Residue changes in a 70-residue minibinder against L-rhamnose mutarotase

A loop tryptophan is the most distinctive residue of this site on L-rhamnose mutarotase from Pseudomonadota, the target studied here. Every structure and every binding effect below is a computer prediction; none has been measured in a laboratory.

Target sequence: MPRRYYALDLRDDDAAIAEYERLHQPGNVWPEIAATIHASGIEEMEIFRTGNRLVMVVQVPDDYDVPIKRQVDDPMTHAWEALMDRYQQRLPWAETGQKWVPMARIFSLAETLSAGLSGKKT
Starting binder: SPAFFPFSFYPNASVEAYKKALKKLKKRIEKLAEAGNEKEVEILKEVYEIVKERAEEAEEEEELEEELQQ

Here is the predicted structure of the unmutated complex.
């Protein structure tokens, strides 16, 4: 059950940060959004904050194919994304149209220990 | 296999999808107004206008594509 990691910022404004957090609490997030995430095949989704920086951790099945899973799109997703635009701040290196930017793994202890045992270049 | 995530890239929705979102947004705004949530109503009215503008842009793009096929 692999995990995928994404980064995004919030506007560096205390009120915007607080409202973003409130909107993601149980009972405040729109039911259509949670249902759409679940129907897309995502097993778990968590968002973590430090300052105005967000990290989203997404757990997916081993054979996950995002284009197939997005067939169950709800119209309210577009409204939710427009609401989120009030609080979110694009990362400077995000591509046009990109919000959550995928994060590359730059270190793995397991890979390091395995490479030392086998002597293989990686 | 590409590590695409829903909501990482937002392709333009169809005109019909935006119109359905506007209808549902209107209902949500009405419920918030009945509950007395004035500030949320104001915010969602702004969101409504943004989604409406996106619907209009999608409509204009479809019309232009049809004209370019002549």
């Amino acid at each position: 059950m692999p995990r995928r990691y994404y980064a995004l910022d919030l506007r560096d404004d205390d009120a915007a940060i607080a409202e973003y957090e409130r909107l993601h609490q149980p009972g405040n997030v729109w039911p259509e959004i949670a249902a759409t995430i679940h129907a897309s095949g995502i097993e778990e989704m968590e968002i973590f904050r430090t300052g105005n920086r967000l990290v989203m951790v997404v757990q997916v099945p081993d054979d996950y194919d995002v284009p197939i899973k997005r067939q169950v799109d709800d119209p309210m997703t577009h409204a939710w994304e427009a609401l989120m635009d009030r609080y979110q701040q694009r990362l400077p290196w995000a591509e046009t149209g990109q919000k959550w930017v995928p994060m590359a793994r730059i270190f793995s202890l397991a890979e390091t220990l395995s490479a030392g045992l086998s002597g293989k270049k990686t | 296999s590409p590590a695409f995530f829903p909501f990482s890239f937002y392709p333009n929705a169809s005109v019909e999808a935006y119109k359905k979102a506007l209808k549902k947004l209107k209902k949500r705004i009405e419920k918030l107004a009945e509950a007395g949530n004035e500030k949320e109503v104001e915010i969602l009215k702004e969101v409504y206008e943004i989604v409406k503008e996106r619907a209009e842009e999608a409509e204009e793009e479809e019309e232009l594509e049809e004209e370019l096929q002549q």

That tryptophan is W30. Near it lie a mostly greasy helical stretch of the target (P75, M76, H78, A79, A82, L83), a set of charged residues (E19, R22, E32, D85, R86) and a loop edge running from G97 to W100. The starting binder meets this surface with an N-terminal loop and two helices. Its loop reaches the G97 to W100 edge, helix 1 lies along P75, H78 and A79, and helix 2 pairs its charges with R22, D85 and R86. Each round below changes the template, the best design so far.

Round 1. Think of F9H as a downgrade to binding, by prediction; the template stays. Position 9 is in the binder's loop, where F9 packs against target E95, G97 and Q98. H9 keeps only G97, the pose shifts, and the neighboring S8 loses its hydrogen bond to the backbone of W100. With so much moving at once, the contacts do not show how much of the loss belongs to the ring itself.

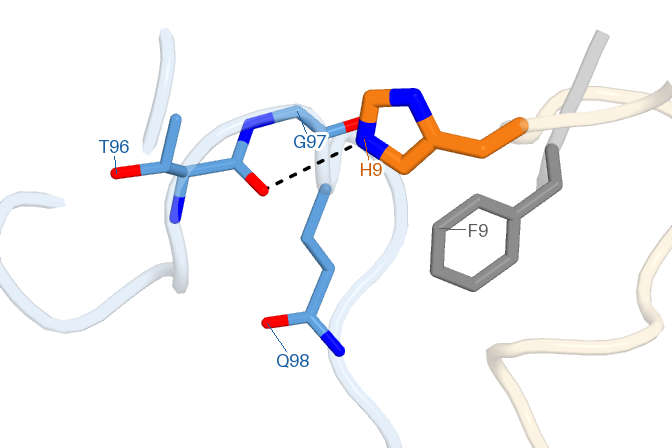
Close-up of F9H near target T96, G97 and Q98, with the old side chain gray, the new one orange and the target's residues blue. Only one of the repeated predictions is pictured each time, with dashes for its possible hydrogen bonds; the description keeps to bonds found in a majority of the models.

Round 2. With P6A, A17F and E40D, the binder is predicted to associate with the target more readily than the template does, and this variant becomes the new template. In helix 1, A17 barely reaches P75, whereas F17 packs on D73, D74, P75 and H78. In the loop, P6 has only slight contacts and A6 has no steady ones. In helix 2, D40 keeps the salt bridge to R22 that E40 makes, still close to the like-charged E19. Y10 loses its packing on K99. The broad aromatic surface of F17 is a likely contributor, but the three mutations are not separated.

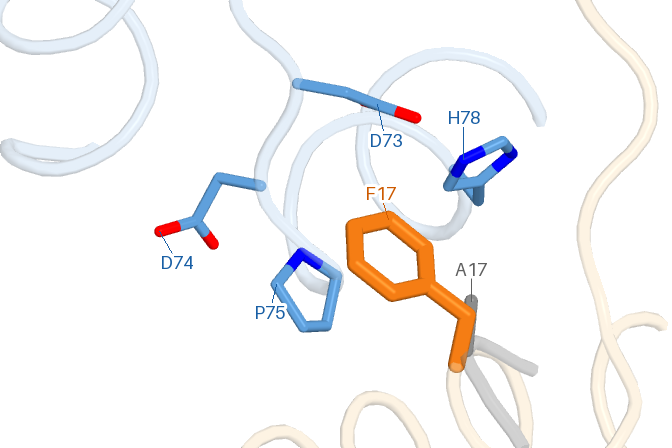
Close-up of A17F beside target D73, D74, P75 and H78.

Round 3. F7V, F17K and E46H together are predicted to weaken binding, so the template stays. In the loop, F7 packs on target R70 and Q71, while V7 only grazes G97. In helix 1, K17 keeps P75 but gives up D73, D74 and H78. In helix 2, E46 has a salt bridge with R86, and H46 has no steady contact. The pose shifts, and new packing by Y18, A21 and L25 does not make up the difference. Histidine, mostly neutral, is probably a poor stand-in for a negative charge beside R86, though the group hides each share.

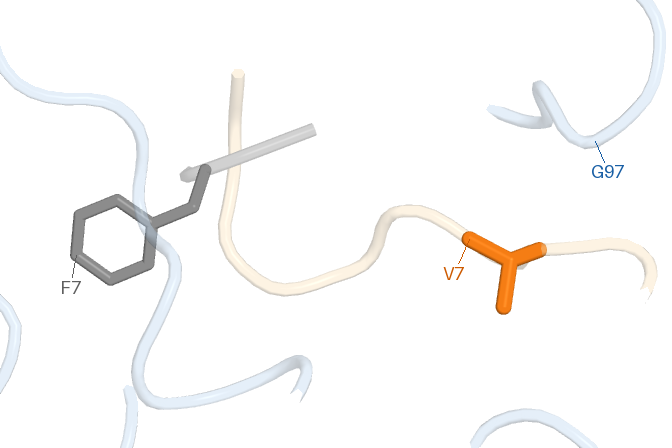
Close-up of F7V beside target G97, with the old binder laid onto the new pose.

Round 4. The A3I, P11Y, R28S variant is predicted to bind the target far worse, and the template stays. The model does not settle on a reliable placement, so the new contacts cannot be read. In the template, A3 has no steady contact, P11 only grazes H78, and R28 in helix 1 packs on W30. Serine is much shorter than arginine and probably cannot cover W30 in the same way, but the loop mutations may share the blame.

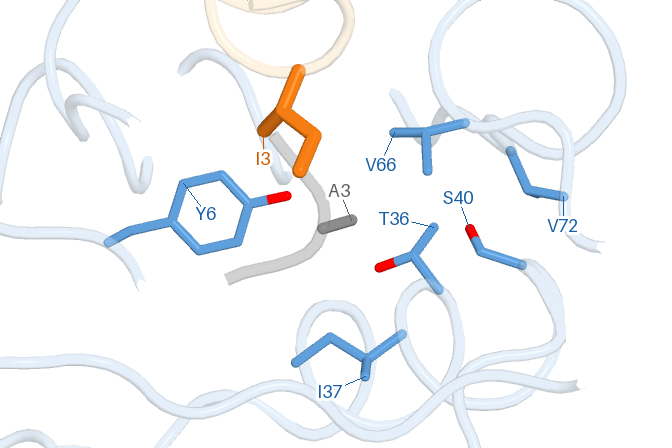
Close-up of A3I laid onto the earlier design's pose, with target Y6, T36, I37, S40, V66 and V72.

Round 5. The interaction made by the F4V, Y10E, P11V variant is predicted to keep about the strength of the template's, and the template stays. All three positions are in the loop. F4 packs on target Q71, and V4 has only faint contacts. Y10 packs on E81 and hydrogen-bonds to the backbone of H78; E10 instead forms a salt bridge with R90 and pairs backbone to backbone with G97, but sits near the like-charged D85. V11 packs on H78 and hydrogen-bonds to it through its own backbone. F5 loses M56. Gains and losses plausibly cancel.

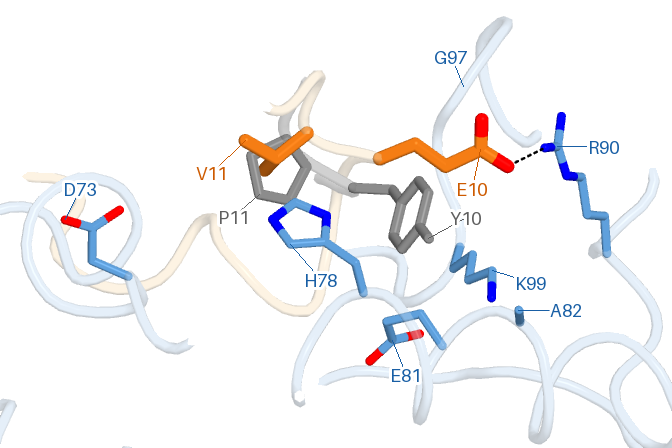
Close-up of Y10E and P11V with target D73, H78, E81, A82, R90, G97 and K99.

Round 6. Think of S8E, R28T and V51L as a large downgrade to binding, by prediction; the template stays. The variant has no dependable pose. What it puts at risk is clear from the template: loop S8 pairs with the K99 backbone and hydrogen-bonds to the W100 backbone, R28 packs on W30, and V51 in helix 2 packs on A79. T28 is shorter than arginine and uncharged, a likely handicap at W30, but no single mutation can be held responsible.

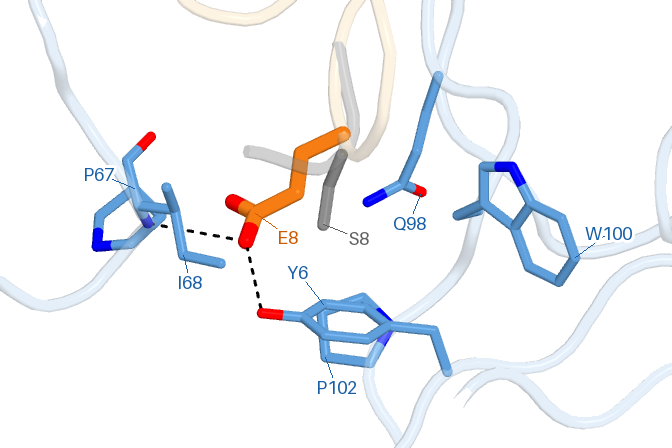
Close-up of S8E with target Y6, P67, I68, Q98, W100 and P102.

Round 7. With K20A, K24F and D40N, the binder is predicted to associate far less readily than the template, which stays. Again the modeled placement is too uncertain to compare contacts. In the template's helix 1, K20 packs on P75, and K24 packs on M76 and forms a salt bridge with D74. In helix 2, D40 forms its salt bridge with R22. Asparagine is similar in size to aspartate but carries no charge, so losing that pairing may contribute. The effect of F24 alone stays open.

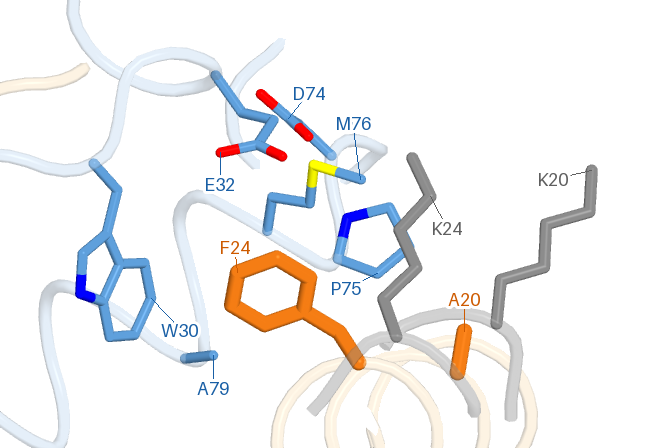
Close-up of K24F and K20A with target W30, E32, D74, P75, M76 and A79.

Round 8. P2K, P11L and R28I are together predicted to weaken binding greatly, and the template stays. Neither P2 nor K2 touches the target steadily, and L11 loses the slight contact P11 has with H78. In helix 1, R28 packs on W30, while I28 only brushes M76, and the pose shifts. Isoleucine lacks arginine's reach and charge, which probably hurts here, as with the other replacements tried at 28, all of them in groups.

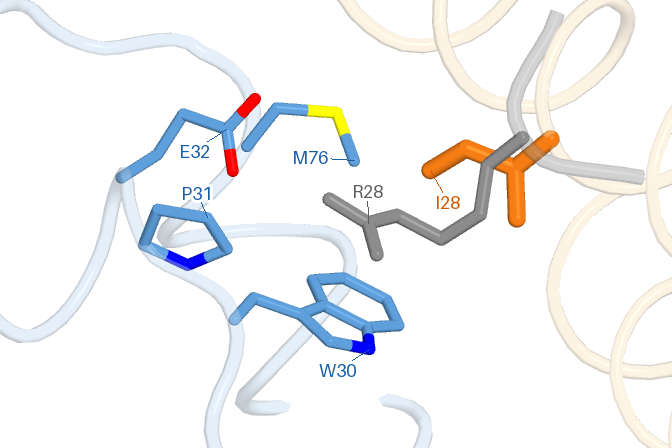
Close-up of R28I with target W30, P31, E32 and M76.

Round 9. The S8G, F9R, K24F variant is predicted to bind the target better, and it becomes the new template. In helix 1, K24 packs on M76 and pairs with D74; F24 packs on W30, E32 and M76. The loop pays for this: G8 loses both S8 hydrogen bonds, and R9 has no steady contact where F9 packs on G97 and Q98. The pose shifts, and R54 in helix 2 gains packing and a hydrogen bond at H78, while Y10, A13 and V47 each lose a contact. An aromatic ring against W30 is a plausible benefit, though the mutations arrive together.

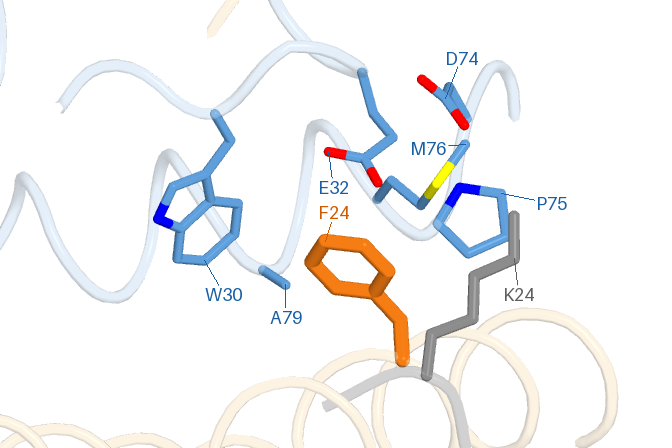
Close-up of K24F with target W30, E32, D74, P75, M76 and A79.

Round 10. The interaction made by the A6V, A21I, F24L variant is predicted to lose much of its strength against the template, which stays. In the loop, V6 gains a backbone pairing with K99. In helix 1, I21 keeps P75 and adds H78 and A79, while L24 gives up W30 and E32, keeps M76 and gains P75. R28 gains a salt bridge with E32, and R54 loses its packing on H78. Leucine has no aromatic ring to offer W30, but with several contacts gained, the size of the drop is not fully explained.

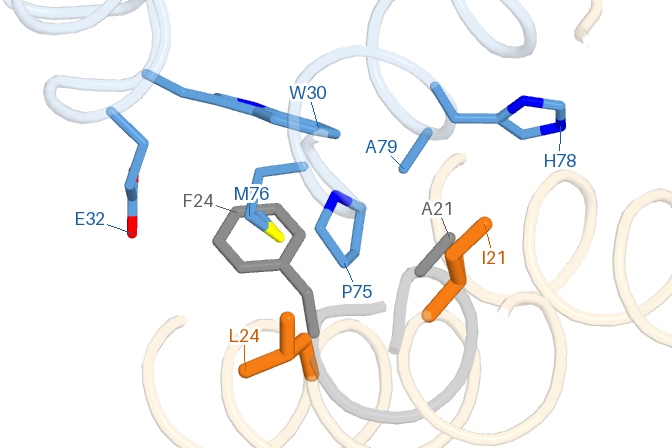
Close-up of F24L and A21I with target W30, E32, P75, M76, H78 and A79.

Round 11. Think of D40Y as a large downgrade to binding, by prediction; the template stays. In helix 2, D40 forms a salt bridge with R22 despite its like-charged neighbor E19. Y40 hydrogen-bonds to both residues and packs on R22, but has no charge to pair with it. The pose shifts, R28 gains a salt bridge with E32, and R54 loses its contacts with H78. The missing negative charge probably matters, and here the mutation stands alone.

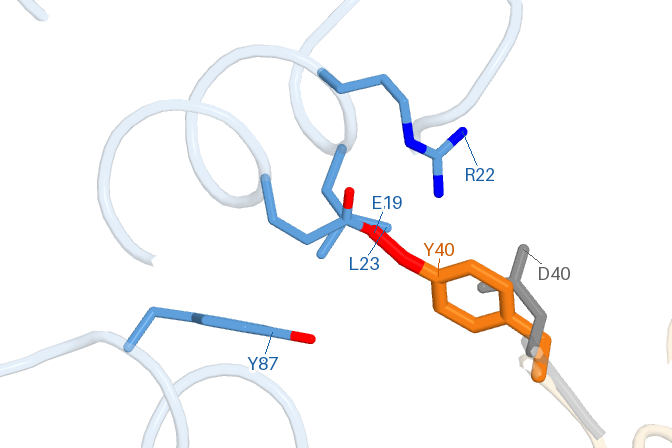
Close-up of D40Y with target E19, R22, L23 and Y87.

Round 12. With F5L, A13I and I43R, the binder is predicted to associate far less readily than the template, which stays. No trustworthy pose emerges. In the template, loop F5 pairs backbone to backbone with K99, A13 has no steady contact, and I43 in helix 2 packs on R86. R43 would bring a second positive charge toward R86, so repulsion is a reasonable suspicion, not an isolated cause.

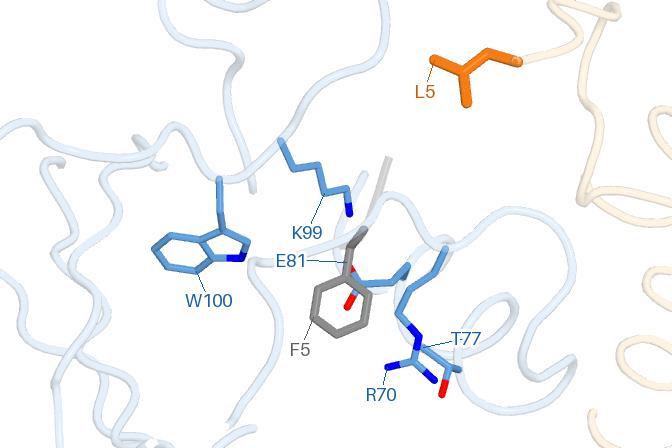
Close-up of F5L laid onto the earlier design's pose, with target R70, T77, E81, K99 and W100.

Round 13. F5N, G8Q and Y18S are together predicted to weaken binding greatly, and the template stays. In the loop, N5 loses the backbone pairing with K99, while Q8 gains a hydrogen bond to the backbone of W100. In helix 1, Y18 packs on H78, and S18 barely meets it. The pose shifts: F4 reaches M56 and F7 reaches T77, but R54 loses H78. Serine's small size likely leaves H78 less covered, though the three effects are mixed.

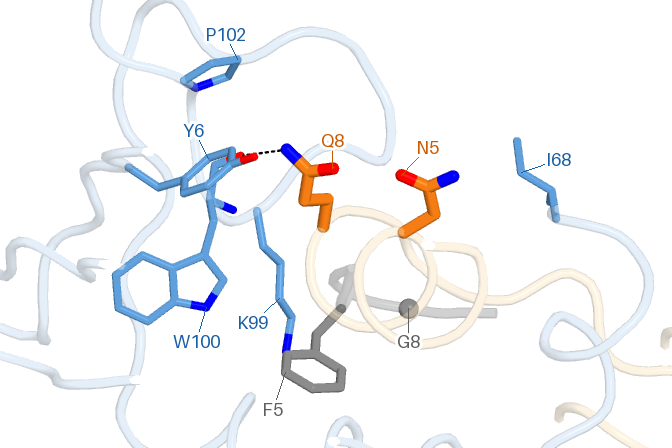
Close-up of F5N and G8Q with target Y6, I68, K99, W100 and P102, with the old binder laid onto the new pose.

Round 14. The F5Y, A6K, L44Y variant is predicted to bind the target far worse, and the template stays. The model gives no placement firm enough to interpret. F5 pairs with the K99 backbone in the template, A6 only skims G97 and K99, and L44 in helix 2 packs on W30 and L83. Tyrosine is bulkier and more polar than leucine, a possible misfit at 44, but the loop mutations cannot be excluded.

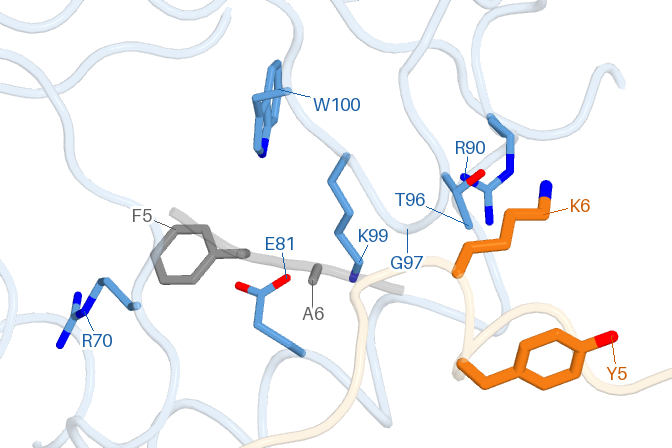
Close-up of F5Y and A6K laid onto the earlier design's pose, with target R70, E81, R90, T96, G97, K99 and W100.

Round 15. The interaction made by the Y10E variant is predicted to gain strength over the template, and this variant becomes the new template. In the loop, Y10 packs on Q71 and H78. E10 gives up Q71, keeps its packing on H78 and adds a hydrogen bond to it. A polar, acidic side chain probably suits the histidine, and this time Y10E is the only mutation.

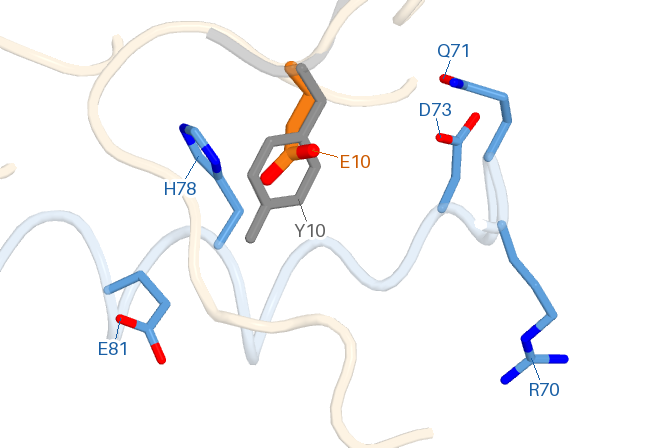
Close-up of Y10E with target R70, Q71, D73, H78 and E81.

Round 16. Think of E46R as a large downgrade to binding, by prediction; the template stays. In helix 2, E46 forms a salt bridge with target R86. The variant has no reliable pose, so its own contacts are unknown. Reversing the charge would set arginine against arginine, and repulsion is the likely reason.

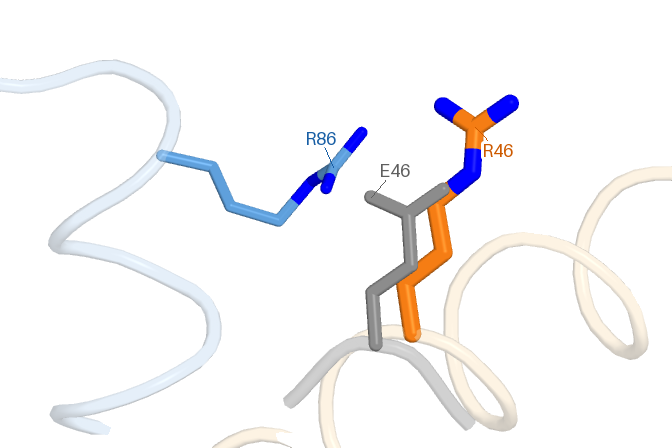
Close-up of E46R with target R86.

Round 17. With F4Y, F5V and I43G, the binder is predicted to associate far less readily than the template, which stays. Its placement is too uncertain to read. In the template's loop, F4 only grazes M45 and K99, and F5 pairs with the K99 backbone; in helix 2, I43 packs on R86. Glycine has no side chain to cover R86, which may contribute, but the group does not isolate it.

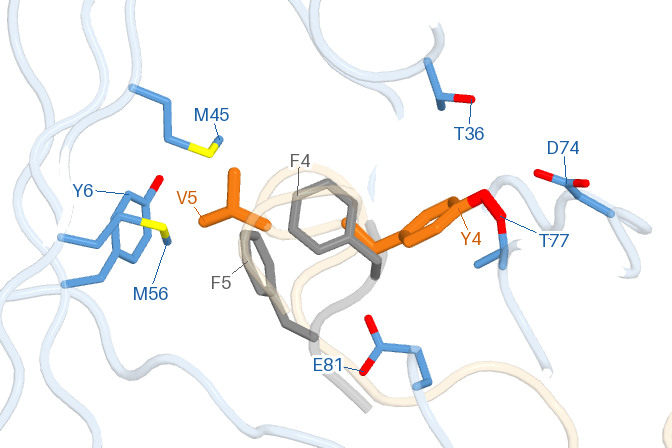
Close-up of F4Y and F5V with target Y6, T36, M45, M56, D74, T77 and E81.

The best design overall is the Y10E variant from round 15, which also carries P6A, A17F, E40D, S8G, F9R and K24F. It is predicted to bind far better than the starting binder.

Final binder: SPAFFAFGREPNASVEFYKKALKFLKKRIEKLAEAGNEKDVEILKEVYEIVKERAEEAEEEEELEEELQQ

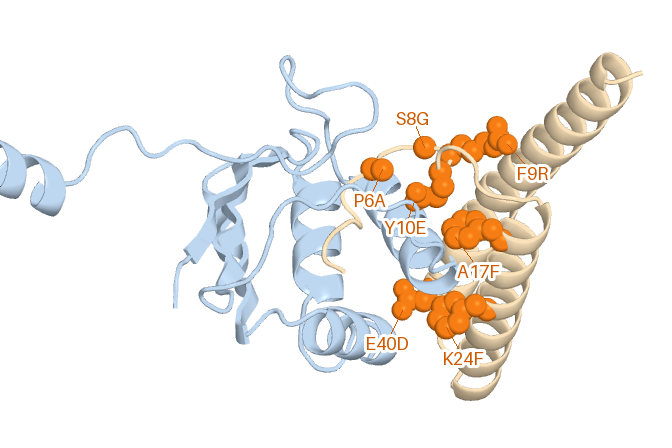
The whole final complex, with the target pale blue, the binder pale orange and the side chains that differ from the start shown as orange spheres.

What this target wants, as far as the predictions favor anything, is a binder that matches both its greasy patch and its charges. The clearest lessons come from single mutations. Position 46 favors a negative charge facing R86, position 40 favors an acid facing R22, and position 10 favors glutamate at H78 in the final setting, although the same mutation was part of a neutral group earlier.

The rest comes from grouped mutations and is less certain. Phenylalanine at 17, over P75 and H78, and at 24, against W30 and M76, appears in improved designs, yet K24F also appears in a group that fared far worse. Arginine at 28 seems worth keeping beside W30, as do tyrosine at 18 on H78, leucine at 44 on W30 and L83, and isoleucine at 43 on R86. Phenylalanine at 5 is also best left alone: all four replacements fell in far weaker groups, although its listed contact is made by the backbone. Position 9 need not be aromatic, since arginine is accepted there within an improved group.

The changes to avoid are removing or reversing the acids at 40 and 46, placing positive charge near R86, and trimming the side chains that cover W30 and H78.